The target was a putative two-component response regulator from Rhodospirillales, possibly a single domain of it, with the sequence: MKRESTGRRVLVIEDEMMVAMGLEMALEDAGYDVVGPFGRLDQALDAACNERMDVALLDVNVRGEDIFPVADILAARGIPYVFLTGYGRDILPARFGSGRILSKPFQAIQLVAAVRELTA

The starting minibinder had the sequence: QISYEDYYQNVLFPEYHKAKSEFKRVYKETGDLEYTFNYFLGRAMAANPEFKKAYLAEVKRRQ

The target site comprised a helical face bearing Met17, Met18, Met21, Glu24, Met25 and Glu28, a strand residue, Val34, and loop residues including Glu14 to Glu16, Gly36 to Arg40, and Arg63. All structures and changes in binding were computed, and none was checked by experiment. Residues below belong to the binder unless assigned to the target.

Trial 1 put leucine in place of Phe40, in helix 3 of the starting design, which had no reliable bound structure. The predicted effect on binding was strongly favorable, and the variant became the baseline. Leu40 lay against target Met17 and Met21 in a now well-defined complex. A smaller aliphatic side chain probably fitted these methionines better than a rigid ring.

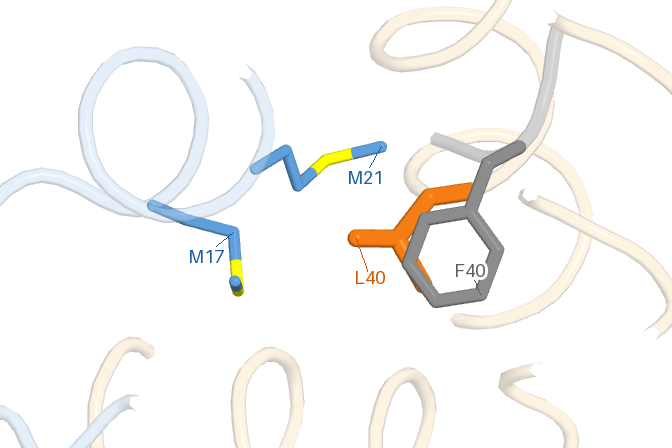
Leucine (orange) in place of Phe40 (gray), with target Met17 and Met21 (blue). Throughout, dashed lines are the polar contacts of just the one model drawn; the text follows the consensus of the predictions, so the two can differ.

Trial 2 put alanine in place of Leu33, which touched target Met18, Met21 and Gly22 from helix 3. With this mutation, the binder was expected to grip far more loosely than the baseline. It could not be placed reliably, perhaps because a methyl group left that nonpolar patch uncovered.

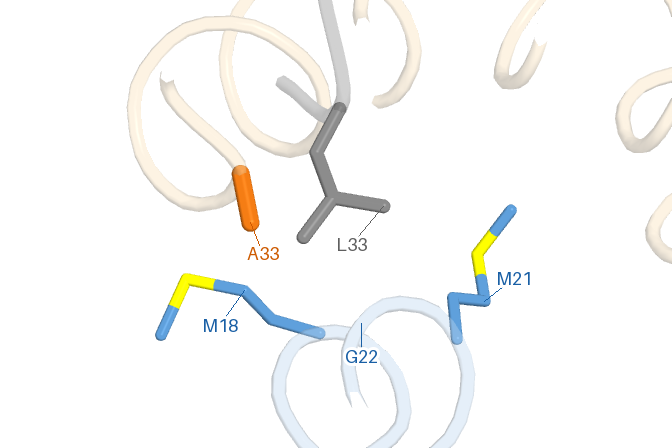
Alanine in place of Leu33, with target Met18, Met21 and Gly22.

Trial 3 combined tryptophan in place of the same Leu33 with histidine in place of Gln9, a helix 1 residue that touched target Gly39 and Arg63 and hydrogen-bonded to the target's Asp15 backbone. The pair was predicted to make binding much worse. No dependable complex emerged. The indole may have been too bulky, but either mutation could have been responsible.

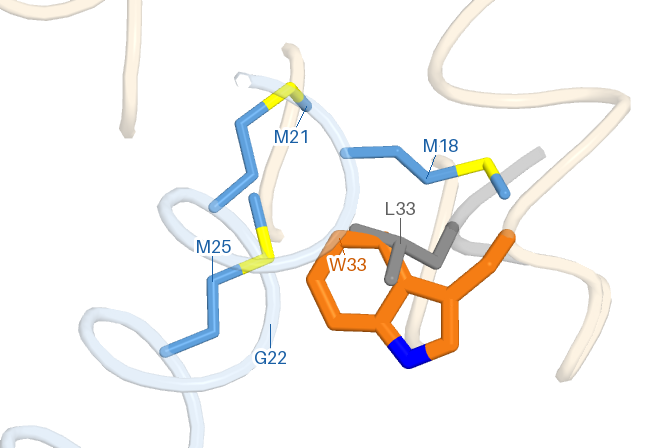
Tryptophan in place of Leu33, with target Met18, Met21, Gly22 and Met25.

Trial 4 put tryptophan in place of Phe37, which rested on target Met17, Met18 and Met21 from helix 3. In the calculations, this appeared to compromise binding severely. The binder's position became uncertain, suggesting too little room among the methionines for a larger ring system.

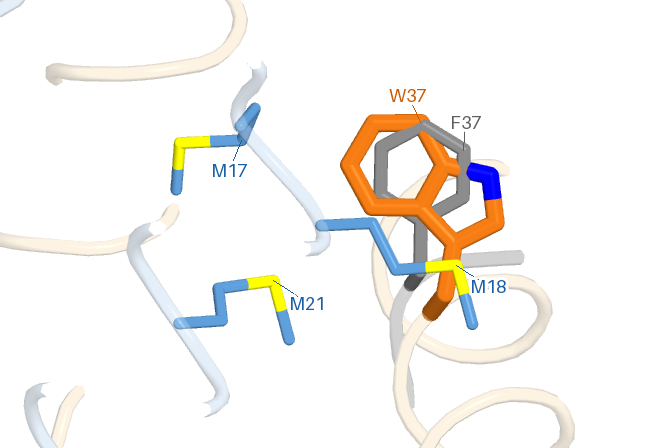
Tryptophan in place of Phe37, with target Met17, Met18 and Met21.

Trial 5 paired valine in place of Leu33 with tyrosine in place of Phe13, whose ring reached from helix 1 to target Asp15, Met17, Ala20 and Pro37 to Gly39. The modeled complex suggested looser binding than the baseline. Tyr13 hydrogen-bonded to the target's Glu14 backbone but lost target Asp15 and Ala20. Val33 kept only target Gly22, and Lys24 parted from target Glu24. The lost packing may have outweighed the new bond, although the mutations were not tested separately.

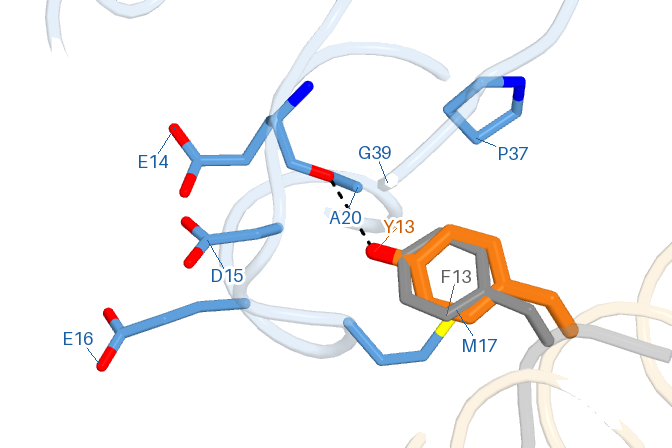
Tyrosine in place of Phe13, with target Glu14 to Met17, Ala20, Pro37 and Gly39.

Trial 6 put tryptophan in place of Tyr8 and methionine in place of Tyr16, both in helix 1. Tyr8 had touched target Glu16 and Met17, hydrogen-bonding to the latter's backbone. Tyr16 had lain against target Met17, Met21 and Pro37 and hydrogen-bonded to target Glu24. The variant was predicted to engage the target far less strongly than the baseline. Without a credible bound structure, the loss could not be traced to either position.

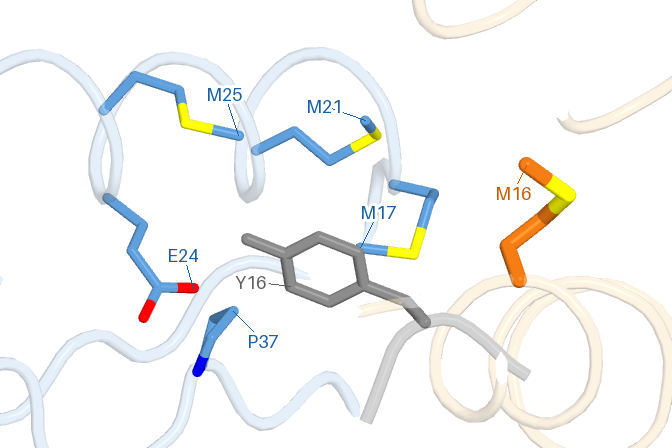
Methionine in place of Tyr16, overlaid on the baseline pose, with target Met17, Met21, Glu24 and Pro37.

Trial 7 changed that second tyrosine alone, with alanine in place of Tyr16. The computed effect was strongly unfavorable. No clear binding mode remained, probably because alanine supplied neither the ring's packing nor the hydroxyl's bond to target Glu24.

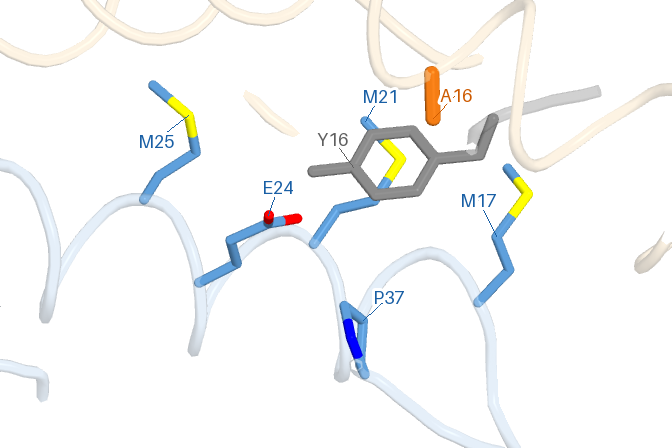
Alanine in place of Tyr16, with target Met17, Met21, Glu24 and Pro37.

Trial 8 presented the same target residues with isoleucine in place of Tyr16. The binder was then expected to hold the target far more loosely than the baseline did. Its placement was unresolved, implying that hydrophobic bulk could not replace a flat ring with a polar tip.

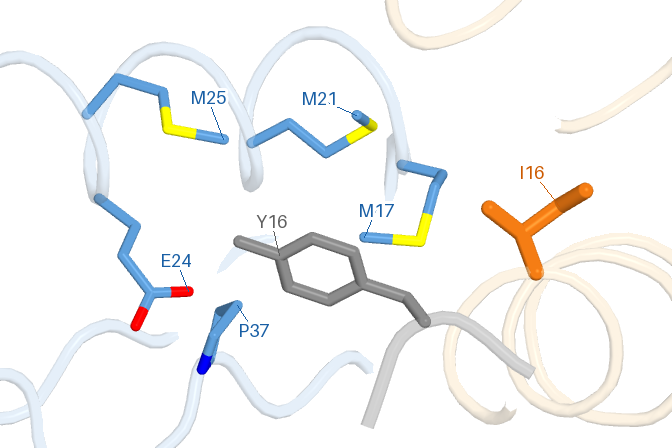
Isoleucine in place of Tyr16, overlaid on the baseline pose, with target Met17, Met21, Glu24 and Pro37.

Trial 9 put aspartate in place of Phe13, which sat between the target's helix and loops. This made predicted binding much worse. No reliable complex formed, plausibly because the mutation removed the ring and brought a negative charge near target Asp15.

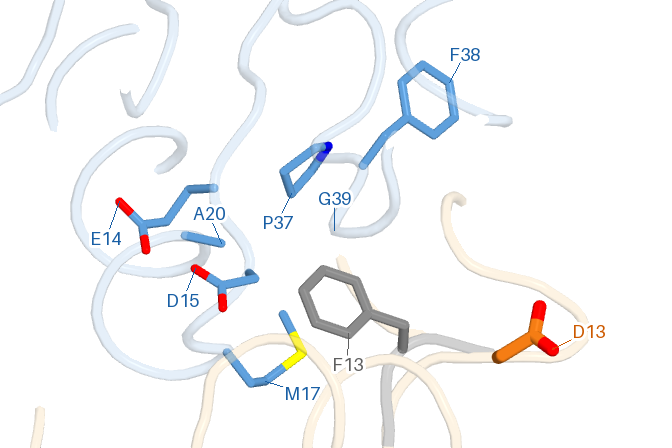
Aspartate in place of Phe13, overlaid on the baseline pose, with target Asp15, Met17, Ala20 and Pro37 to Gly39.

Trial 10 put arginine in place of Tyr8, beside target Glu16 and Met17, and histidine in place of Lys20. From helix 2, Lys20 had formed a salt bridge with target Glu24 and a hydrogen bond to the target's Gly36 backbone. Modeled binding appeared badly compromised, and the binder had no settled position. Histidine, shorter and mostly neutral, may have lost the bridge, but Arg8 could also have contributed.

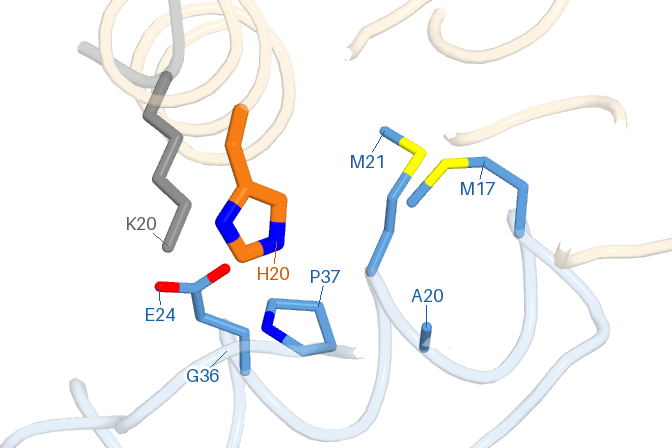
Histidine in place of Lys20, overlaid on the baseline pose, with target residues including Glu24, Gly36 and Pro37.

Trial 11 put isoleucine in place of Phe13, against target Met17, Ala20 and the adjoining loops. Modeling suggested much looser binding than the baseline. The complex was poorly defined, so this position probably required phenylalanine's shape as well as its nonpolar character.

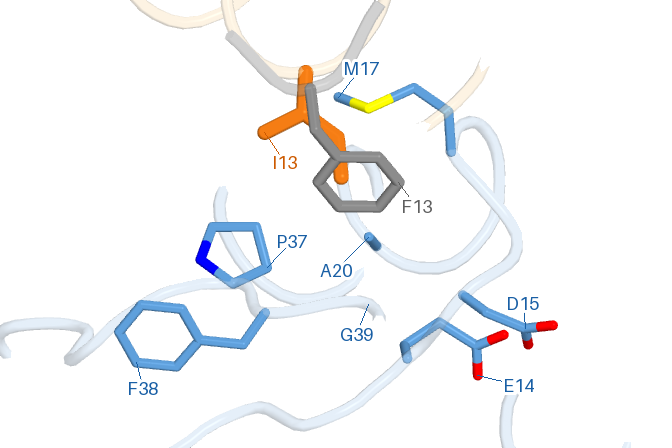
Isoleucine in place of Phe13, with target Asp15, Met17, Ala20 and Pro37 to Gly39.

Trial 12 put glutamate in place of Leu33, over target Met18, Met21 and Gly22. The variant was computed to engage the target far less strongly than the baseline. It found no convincing orientation, consistent with the cost of burying a charge against nonpolar side chains.

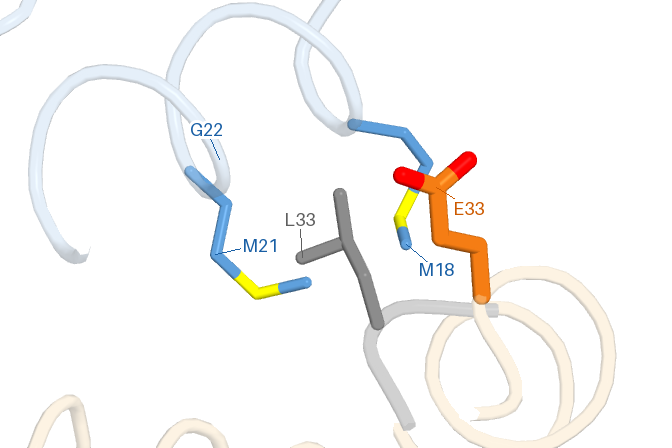
Glutamate in place of Leu33, with target Met18, Met21 and Gly22.

Trial 13 tested serine in place of Leu33 at the same patch. The prediction was strongly unfavorable. The bound arrangement was again uncertain, and serine was probably both too short and too polar to cover the methionines.

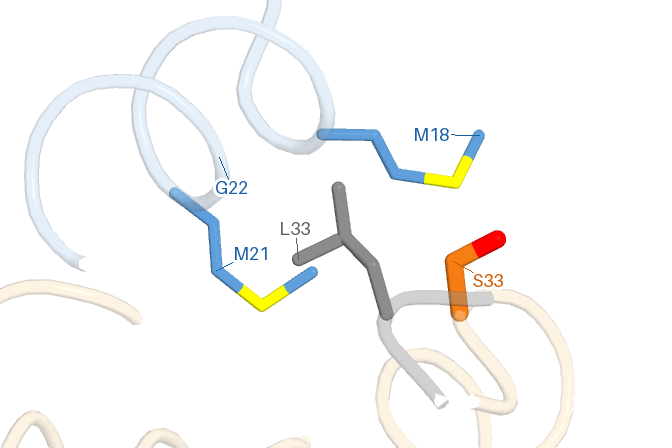
Serine in place of Leu33, with target Met18, Met21 and Gly22.

Trial 14 put aspartate in place of Asn10, which grazed target Arg40 from helix 1, and arginine in place of Lys20, the partner of target Glu24 and Gly36. With both mutations, the binder was expected to grip far more tightly, and it became the baseline. Asp10 formed a salt bridge with target Arg63. Arg20 kept the bridge to target Glu24 and hydrogen-bonded to the backbones of target Val34 and Gly36. Gln9 left target Arg63 and moved its backbone bond from target Asp15 to Met17, while Phe13 gained target Glu16. Better charge pairing and arginine's broad hydrogen-bonding group were both plausible causes, and neither was isolated.

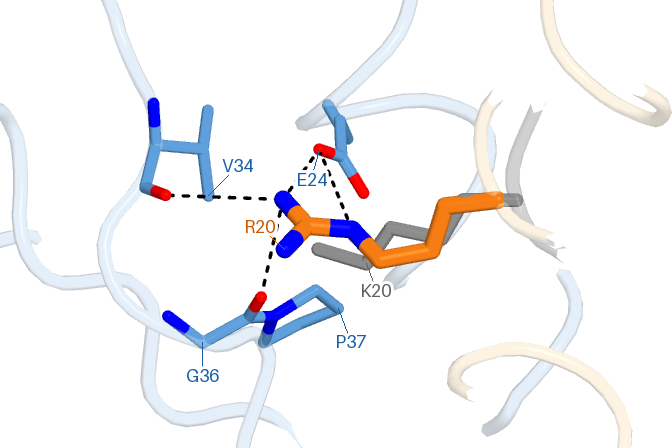
Arginine in place of Lys20, with target Glu24, Val34, Gly36 and Pro37.

Trial 15 put glutamate in place of Phe13, then touching target Asp15 to Met17, Ala20, Phe38 and Gly39, and aspartate in place of Leu33, still on its methionine patch. Together they made predicted binding much worse. No trustworthy complex resulted, probably because acids suited these packing positions poorly, though their shares of the loss were unknown.

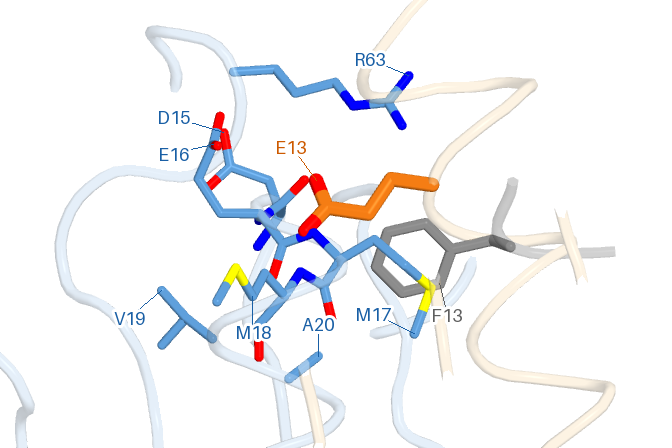
Glutamate in place of Phe13, overlaid on the baseline pose, with target Asp15 to Ala20 and Arg63.

Trial 16 put methionine in place of Leu12 and lysine in place of His17, both in helix 1. Leu12 had touched target Met17, and His17 had lain on target Gly36 and Pro37, hydrogen-bonding to the proline's backbone. Computed binding appeared to suffer greatly. Met12 made no lasting contact, and Lys17 only brushed target Gly36. Tyr8 gained contact with target Met17, but the Gln9 backbone bond, the Asp10 bridge and the contact of Phe13 with target Glu16 disappeared. One or both mutations may have unseated helix 1.

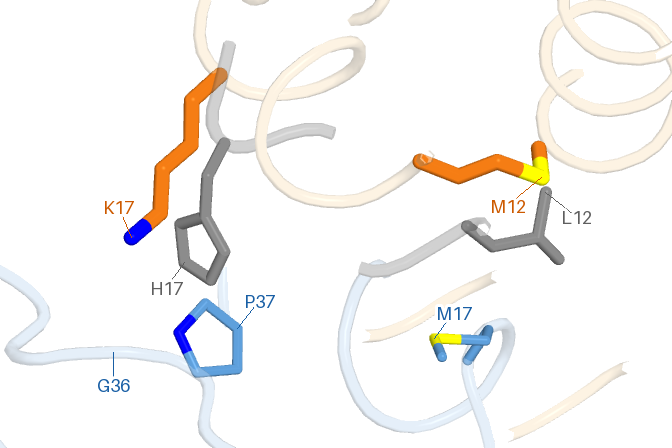
Lysine in place of His17 and methionine in place of Leu12, with target Met17, Gly36 and Pro37.

Trial 17 put phenylalanine in place of Tyr4, a helix 1 residue with no consistent target contact. The modeled complex suggested tighter binding, and the variant became the baseline. Phe4 made no consistent contact either, and Leu33 lost target Met18, so the contacts did not explain the gain.

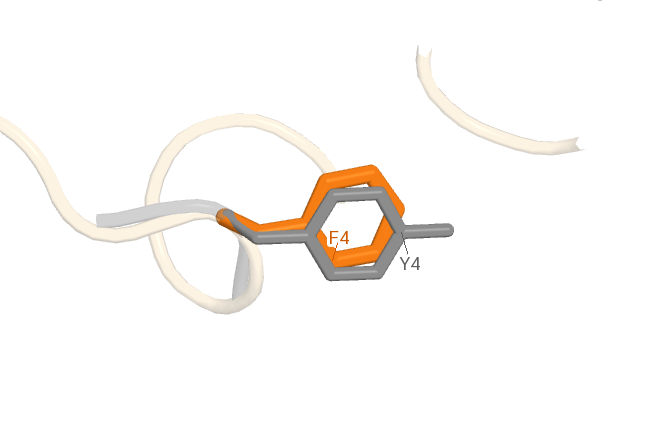
Phenylalanine in place of Tyr4, with no target residue near enough to draw.

Trial 18 put aspartate in place of Tyr16, still bonded to target Glu24, and lysine in place of Glu34, which skimmed target Met18 from helix 3. The variant was predicted to engage the target far less strongly than the baseline, and its binding mode was undefined. Losing the ring and setting an acid beside target Glu24 was a likely cause, although an effect of Lys34 could not be excluded.

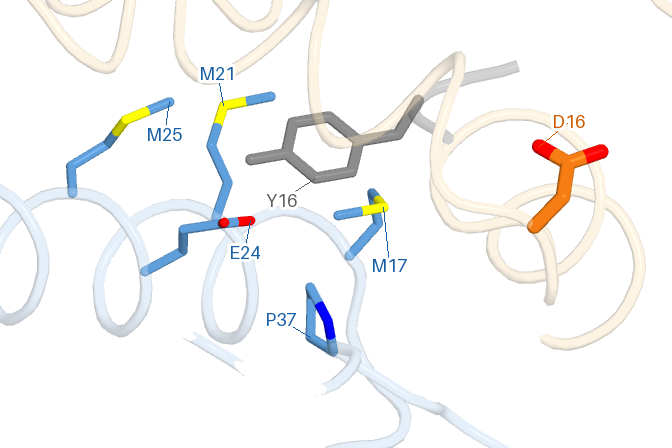
Aspartate in place of Tyr16, overlaid on the baseline pose, with target Met17, Met21, Glu24 and Pro37.

The best design was that of trial 17, carrying Phe4, Asp10, Arg20 and Leu40. Its interface was modeled with confidence, and it was predicted to bind far better than the starting design. Its sequence was: QISFEDYYQDVLFPEYHKARSEFKRVYKETGDLEYTFNYLLGRAMAANPEFKKAYLAEVKRRQ

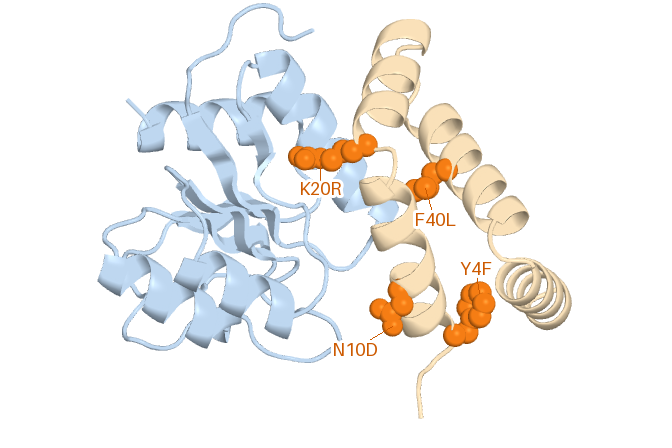
The final complex, with the target pale blue, the binder pale orange and the mutated side chains as orange spheres.

Overall, the predictions favored a closely fitted nonpolar cover for the target's methionine face, supplied by Leu33, Phe37 and Leu40, with Leu12 alongside. They favored phenylalanine at position 13, between the target's helix and loops, and tyrosine at 16, which combined packing with a bond to target Glu24. Around this core, the preferred design matched charges: Asp6 and Asp10 paired with target Arg63, Asp10 also with target Arg40, Arg20 with target Glu24, and Lys24 with target Glu24 and Glu28. Gln9, His17 and Arg20 bonded to the target backbone, although none of these polar positions was tested alone. The predictions argued against small or polar residues at 33, tryptophan at 37, phenylalanine at 40, and aliphatic or acidic replacements for the rings at 13 and 16.